Student: The target is a bacterial ferredoxin, with this sequence: MVSSSMTSQEIEACIKACLDCHQVCTEMVMHCLKQGGEHVEPSHIQAMLDCAEICQTSAHFMLRRSPLHGRTCEVCAEACERCASECGRFDDERMKACADACRTCARACRDAAPIALAA

The starting binder is a nanobody: QVQLVESGGGLVQVGGSLRLSCVVSGSISSYYIAGWYRQAPGKRREMVADILASGYTAYAGSVKGRFTISRDNAKKTSYLQMNNVKPEDTGVYYCRLEYDDSYWGQGTQVTVSS

This is the structural model for those sequences.
Amino acid sequence: MVSSSMTSQEIEACIKACLDCHQVCTEMVMHCLKQGGEHVEPSHIQAMLDCAEICQTSAHFMLRRSPLHGRTCEVCAEACERCASECGRFDDERMKACADACRTCARACRDAAPIALAA
Amino acid sequence: QVQLVESGGGLVQVGGSLRLSCVVSGSISSYYIAGWYRQAPGKRREMVADILASGYTAYAGSVKGRFTISRDNAKKTSYLQMNNVKPEDTGVYYCRLEYDDSYWGQGTQVTVSS
């Protein structure tokens, strides 16, 4: 069990990482559509859309201190890990930046998930 | 400290097969992403494959269908099975772990000869 002070910092970092990742993944879908080819494979686009959606949801749950945030953070971590690996398939700088944002978010979500929150 | 030791590199004939292994030692979260990257002379290091603790995999397009990544979480080991190798597969192969930081092995040479 982490302390209240440490809990606050981990939750705040996770919220910021999730909001950033949400933005990056949402923008990256349009980038991938412009690139075509392997960038528009269904599994690739799905990973980015899933990541964007769950990151926003996870951030909202943590912002209102929902006791359910742990479950959404667990899903968010997996979605971000998948998205990071999918983006890593490509060498362009936009994809690299997306992968980095997703990795940061995944770690933050893994750290935040076991922390109990109360309103 | 986390350490990665690759093995299995060497010389392989075009169309042949090779299996790379990466053993992880040290303390790290079980949620790490295990991966394999490669670097040909004069080129950037590129992703070959990633595998999550959940079993989810992602592959570079150039190796999809020919290479298979797997992991044994209990042994903290990842594997890259390289089938139907091509000359362009030649390079130094690095295992990677990703969690709170990126951890890299020293690399193992794979040379595809005709």

Where do they meet?

Tutor: On a mostly helical, highly charged face. Numbering runs sequentially along each chain, not by an antibody scheme. The binder's CDR2 loop covers target E78, E81, R82, S85, E86 and R89. CDR1 reaches target E81 and R110, while CDR3 lies against target R103 and R107. In the binder's framework, R44 and K64 form salt bridges with target E93 and E41, respectively. All structures and effects here come from computation, not from experiment.

Student: What does I33P do to the binder?

Tutor: I33, in CDR1, rests against target E81. Proline is expected to hurt badly, and the variant has no reliable predicted placement. Proline restricts the backbone and lacks an amide hydrogen, so it may distort the base of the loop.

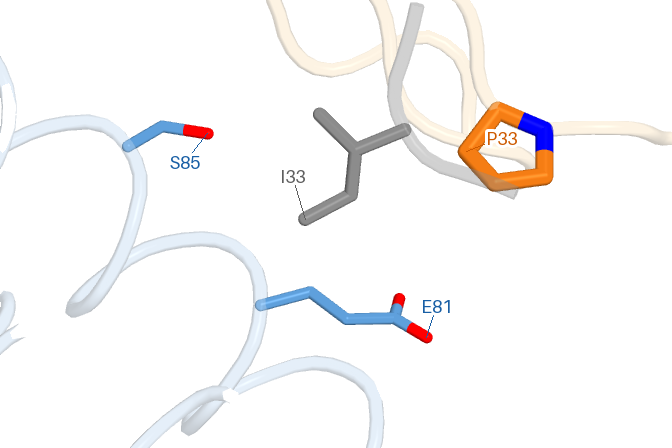
I33P near target E81 and S85, with the old side chain gray, the new one orange and target residues blue. The close-ups each come from a single predicted structure, whose polar contacts are dashed; some don't hold up in repeat predictions, and the text doesn't count them.

Student: And Y31T/Y56L/Y99E?

Tutor: Y31 lies on target R110, Y56 covers target R82 and hydrogen-bonds to E86, and Y99 meets target R107 through packing and a backbone hydrogen bond. This variant is expected to be a much weaker binder. It docks differently, with L56 on target V24 and A97, and T31 and E99 grazing target E27 and K34. The original site seems to lose an anchor, though this variant alone cannot say which.

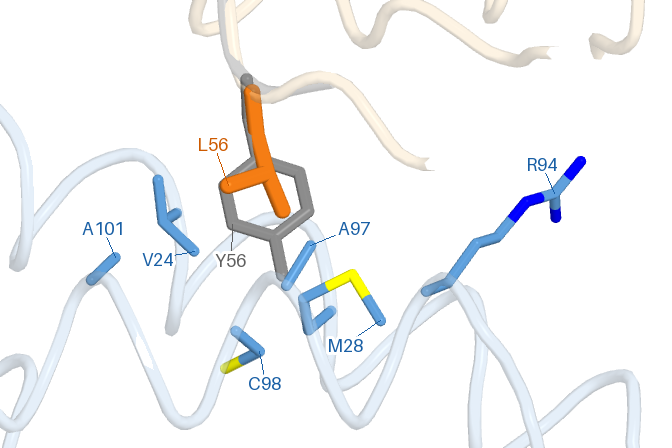
Y56L near target V24 and A97, with the old binder laid onto the new pose.

Student: What about R96W?

Tutor: R96, in CDR3, sits near another positive charge, target R103. The mutation is expected to hurt. Tryptophan only brushes that arginine, and binder I33 loses its packing on target E81. The bulky ring may disturb the fit enough to outweigh any relief from repulsion.

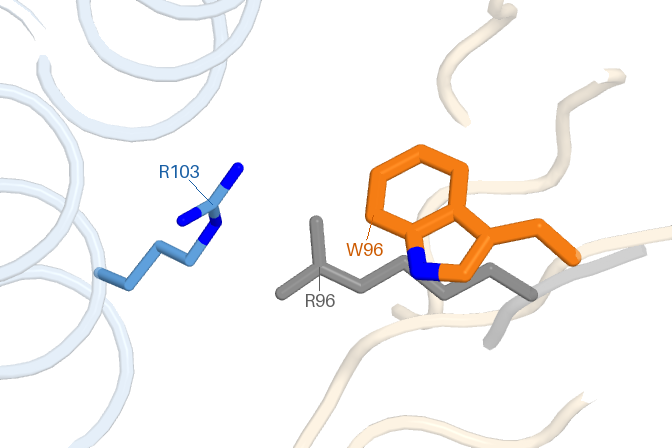
R96W beside target R103.

Student: How does Y56L fare alone?

Tutor: The CDR2 tyrosine lies across target R82 and E86, hydrogen-bonding to the latter. With leucine, a far weaker binder is expected, and its position is uncertain. Leucine offers neither a flat ring for the arginine nor a hydroxyl for the glutamate, which probably explains the loss.

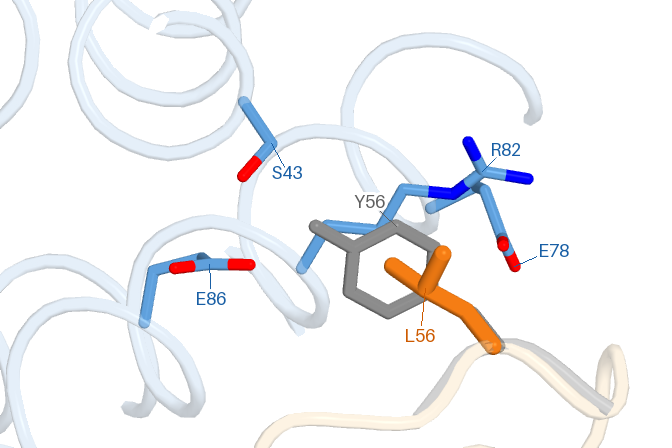
Y56L laid onto the earlier pose, near target R82 and E86.

Student: And Y56D?

Tutor: It replaces the same contacts with target R82 and E86, and is also expected to hurt greatly. No convincing complex emerges. Aspartate could in principle pair with the arginine, but it is short and may be repelled by the glutamate.

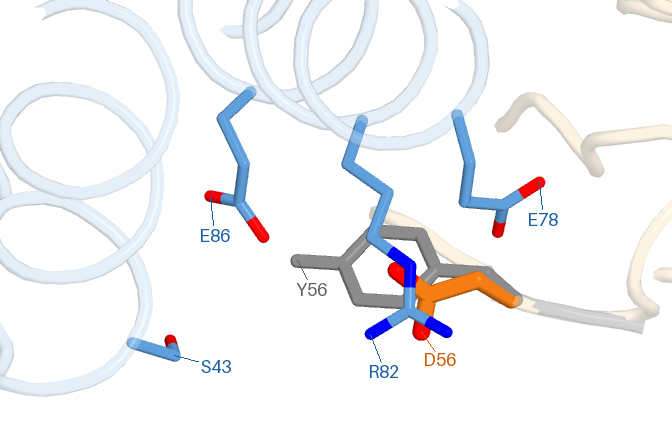
Y56D overlaid on the earlier pose, with target E78, R82 and E86.

Student: What happens with D50R?

Tutor: D50, in CDR2, sits against target S85 and hydrogen-bonds to it. The variant is expected to be a much weaker binder, with no dependable docking. A long arginine probably cannot fit where a short side chain meets the helix so closely.

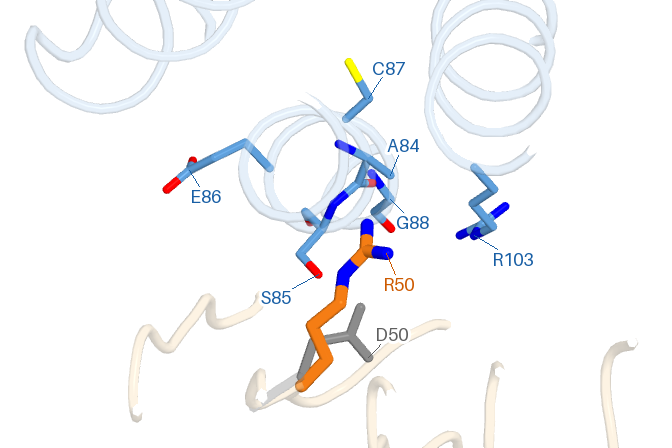
D50R placed on the earlier pose, near target S85, G88 and R103.

Student: How about I33T?

Tutor: This changes the side chain resting on target E81, and is expected to make little difference. Threonine only skims target S85. It branches like isoleucine, so it may preserve the local shape. The starting design remains the running best.

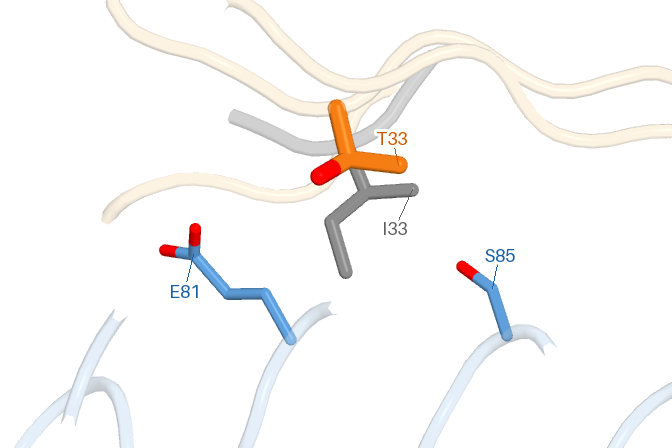
I33T beside target E81 and S85.

Student: And I33L?

Tutor: Again the old contact is with target E81, and predicted binding is about unchanged, so the mutation is not kept. Leucine lightly touches target E81 and S85. Binder Y32 takes over from Y31 on target R110, and binder S102 gains a hydrogen bond to target R107. Evidently contacts can shift without any net benefit.

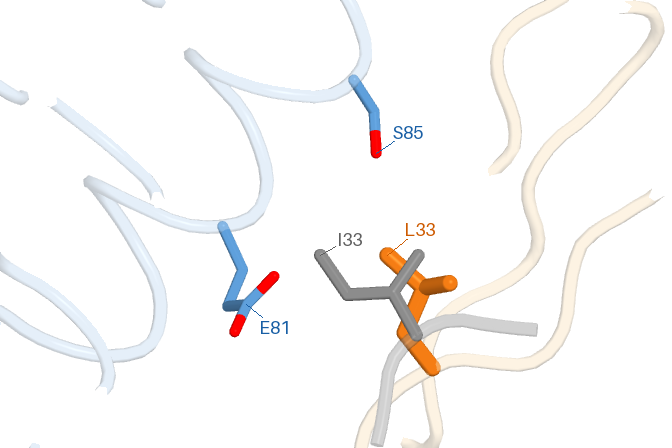
I33L with target E81 and S85.

Student: What does Y31N/Y56F/Y99Q give?

Tutor: These tyrosines meet target R110, the R82 and E86 pair, and R107, respectively. Together the mutations are expected to hurt severely, and the binder cannot be placed with confidence. Phenylalanine lacks the hydroxyl that bonds to target E86, but two rings disappear elsewhere too, so the cause is unresolved.

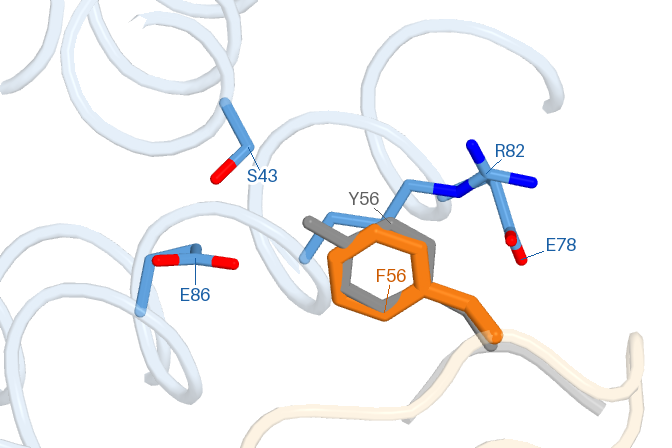
Y56F near target R82 and E86.

Student: What about Y31T/I33T/Y99E?

Tutor: The old residues lie on target R110, E81 and R107, in that order. The combination is expected neither to help nor to hurt, and is not carried forward. All three new side chains make only glancing contact, and binder D100 comes near target D111, a like charge. Since Y31T and Y99E are tolerated here, Y56L looks like the main problem in the earlier variant containing them.

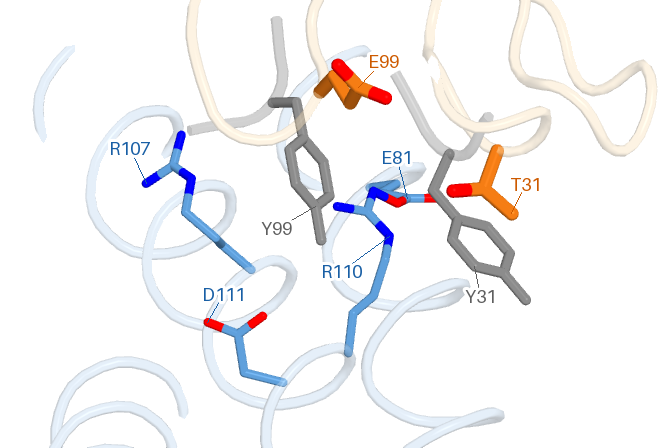
Y99E and Y31T among target E81, R107, R110 and D111.

Student: How does L52N/T57N/R96M do?

Tutor: L52 nestles against target E81 and R82, T57 grazes target E86, and R96 is near target R103. A much weaker binder is expected, without a trustworthy pose. Losing leucine's packing on the carbon stems of those charged side chains is a plausible cause, but no mutation is isolated.

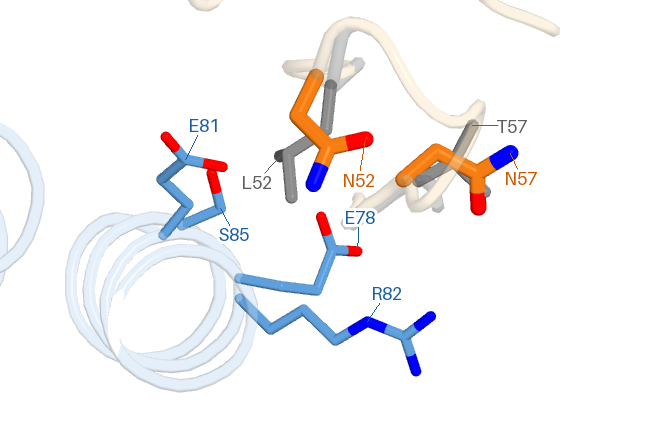
L52N and T57N laid onto the earlier pose, with target E81, R82 and S85.

Student: And Y31Q/T57S/A58V?

Tutor: Y31 leans on target R110, T57 just reaches target E86, and A58 tucks against target S85, E86 and R89. This set is expected to hurt a great deal, leaving the docking uncertain. Valine may crowd the space that alanine fills, although the other mutations could contribute.

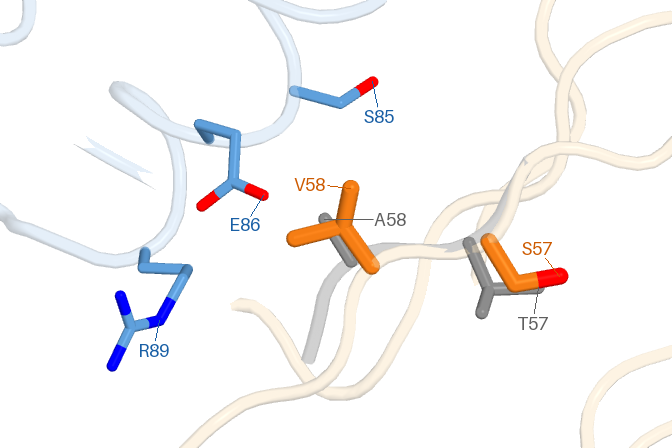
A58V and T57S near target S85, E86 and R89.

Student: What does Y31D do?

Tutor: It swaps the ring lying on target R110 for a short acid, and is expected to help. D31 keeps contact with target R110 and adds a salt bridge to target R107. A negative charge likely suits this arginine patch. This variant becomes the running best, so Y31D carries forward.

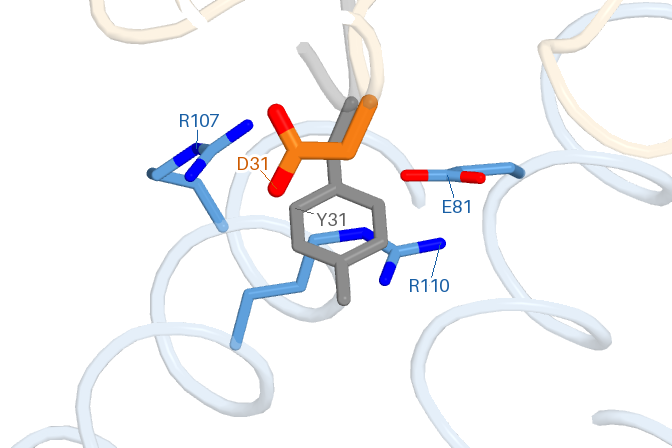
Y31D with target E81, R107 and R110.

Student: On that background, what about Y56F?

Tutor: Y56 has its ring on target R82 and E86 and a hydrogen bond to the glutamate. The variant is expected to be a weaker binder than the running best. Phenylalanine keeps the packing but loses the bond. The penalty is milder than with leucine or aspartate, suggesting that both ring and hydroxyl matter.

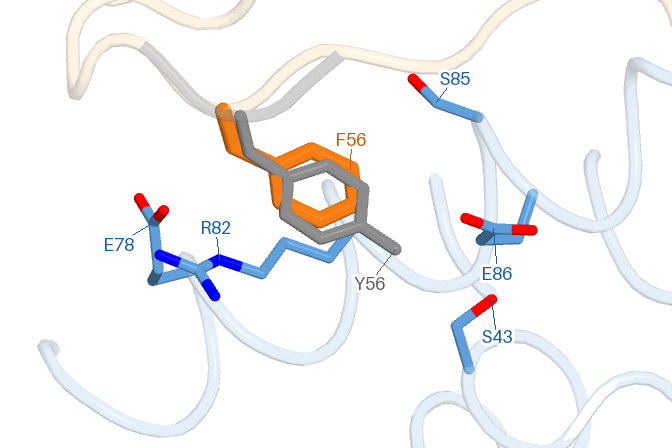
Y56F beside target R82, S85 and E86.

Student: And S54R/Y59W/E98Y?

Tutor: S54 hydrogen-bonds to target E78, the Y59 backbone bonds to target R89, and E98 rests on target R103. These mutations are expected to hurt substantially. W59 and Y98 preserve the old contacts, but R54 hardly reaches target E78, and binder R44 loses its salt bridge to target E93. Those lost polar links may explain it. An opposite charge nearby does not guarantee a salt bridge.

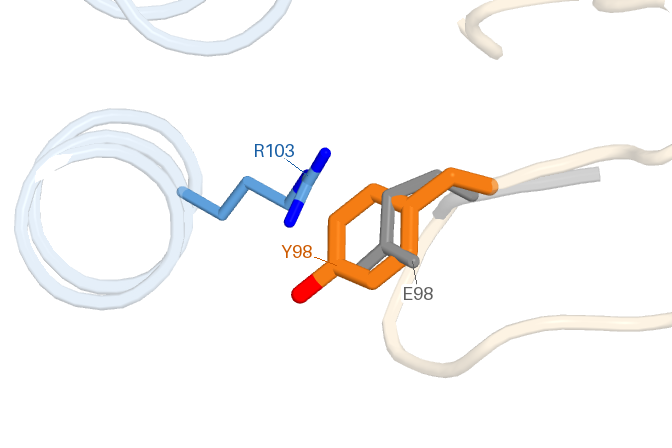
E98Y next to target R103.

Student: What happens with L52Y?

Tutor: L52 fits against target E81 and R82. With tyrosine, the design is expected to be a far weaker binder, and no clear binding mode is found. The ring is probably too large for this spot on the helix.

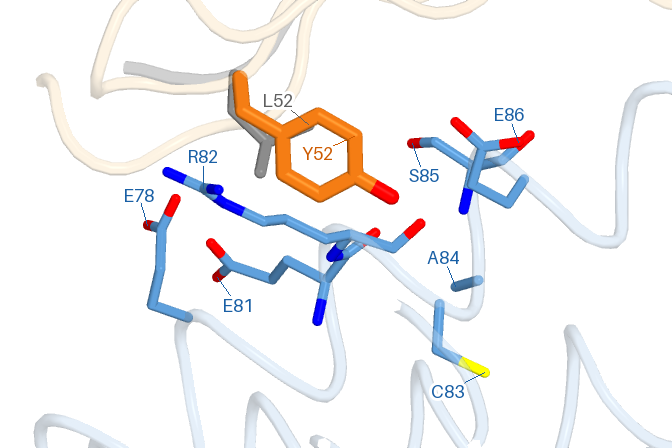
L52Y superimposed on the earlier pose, near target E81, R82 and S85.

Student: How about Y56L/D100T/S102D?

Tutor: Y56 engages target R82 and E86. In CDR3, D100 brushes target R107, and S102 has no consistent partner. The set is expected to hurt heavily, and the placement becomes unreliable. Y56L does similar damage alone, so it could account for this.

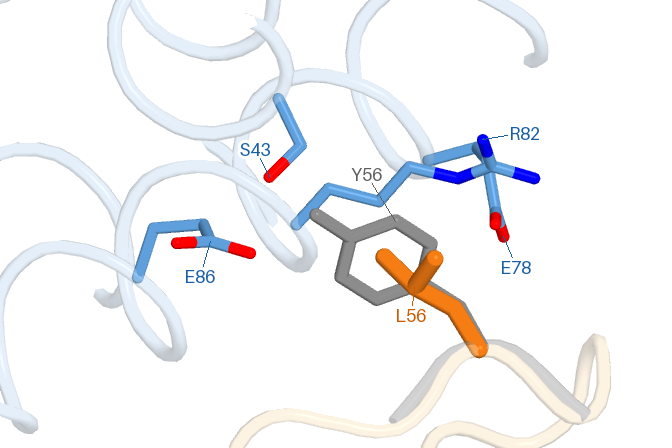
Y56L set onto the earlier pose, with target E78, R82 and E86.

Student: And L52F/Y59S/E98G?

Tutor: L52 contacts target E81 and R82, Y59 bonds through its backbone to target R89, and E98 lies on target R103. The result is expected to be a much weaker binder, with no settled pose. Phenylalanine may crowd the helix as tyrosine seems to, and glycine may loosen CDR3, but the effects cannot be separated.

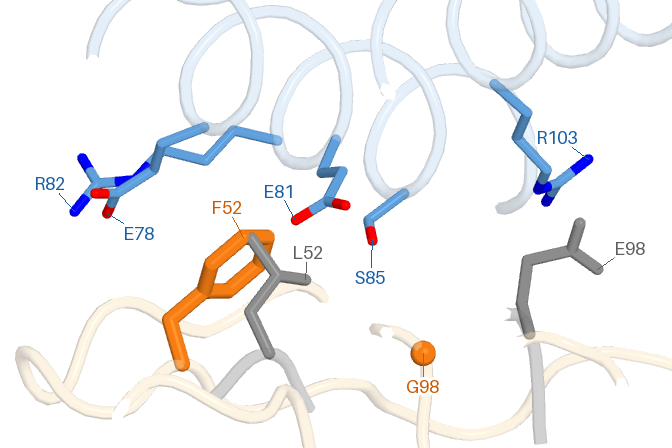
L52F and E98G with target E81, R82 and R103.

Student: What does D31R/E98D/D101K do?

Tutor: D31 pairs with target R107 and lies on R110, E98 rests on target R103, and D101 has no steady contact. This variant is expected to be a stronger binder and becomes the running best. R31 forms a salt bridge to target E74 while still lying on R110, despite their like charges. D98 keeps target R103 and takes over the bridge to R107, which K101 only grazes. The binder's Y99 shifts from target R107 to R110, bonding through its backbone, and its R96 now rests on target R103, near the likewise positive R107. The gain may come from pairing with target E74 and R107 at once, though no single mutation can take the credit.

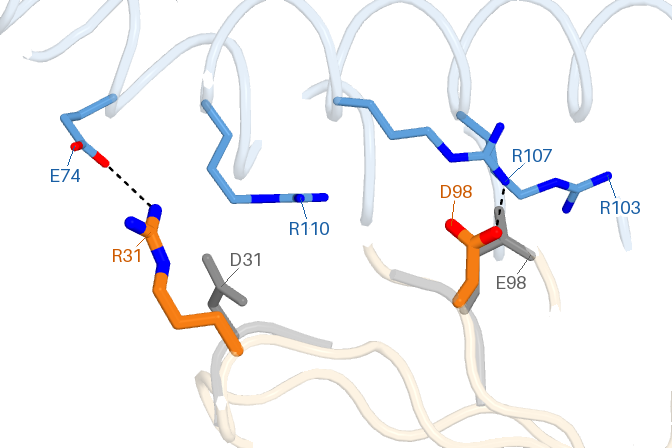
D31R and E98D among target E74, R103, R107 and R110.

Student: Which design is best overall?

Tutor: That one, which differs from the start by Y31R/E98D/D101K. It is expected to be a much stronger binder than the starting design, and its interface is predicted with confidence. Its sequence is: QVQLVESGGGLVQVGGSLRLSCVVSGSISSRYIAGWYRQAPGKRREMVADILASGYTAYAGSVKGRFTISRDNAKKTSYLQMNNVKPEDTGVYYCRLDYDKSYWGQGTQVTVSS

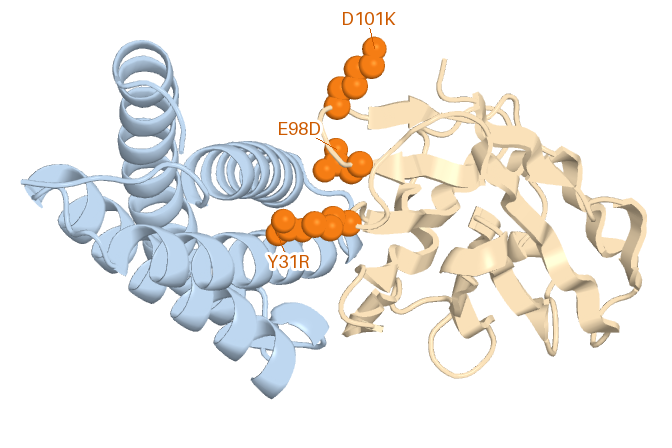
The whole final complex, with the target pale blue, the binder pale orange and the side chains that differ from the start as orange spheres.

Student: So what does this target want from a binder?

Tutor: The predictions favor a closely fitted CDR2 on the target helix running through E78 to R89. Binder position 56 wants tyrosine, with its ring on target R82 and its hydroxyl on E86. Position 52 suits leucine, and position 50 a short aspartate that bonds to target S85. Small residues at binder 54 and 58 also look worth keeping, as does the framework salt bridge to target E93, though that evidence comes only from combined mutations.

Around that core, the predictions favor well-placed charges: either an aspartate at binder 31 pairing with target R107, or an arginine there reaching target E74, accompanied by binder D98 on R107 and a lysine at 101. Binder position 33 accepts isoleucine, threonine or leucine. The binder changes to avoid are proline at 33, arginine at 50, an aromatic ring at 52, tryptophan at 96, and losing either the ring or the hydroxyl at 56.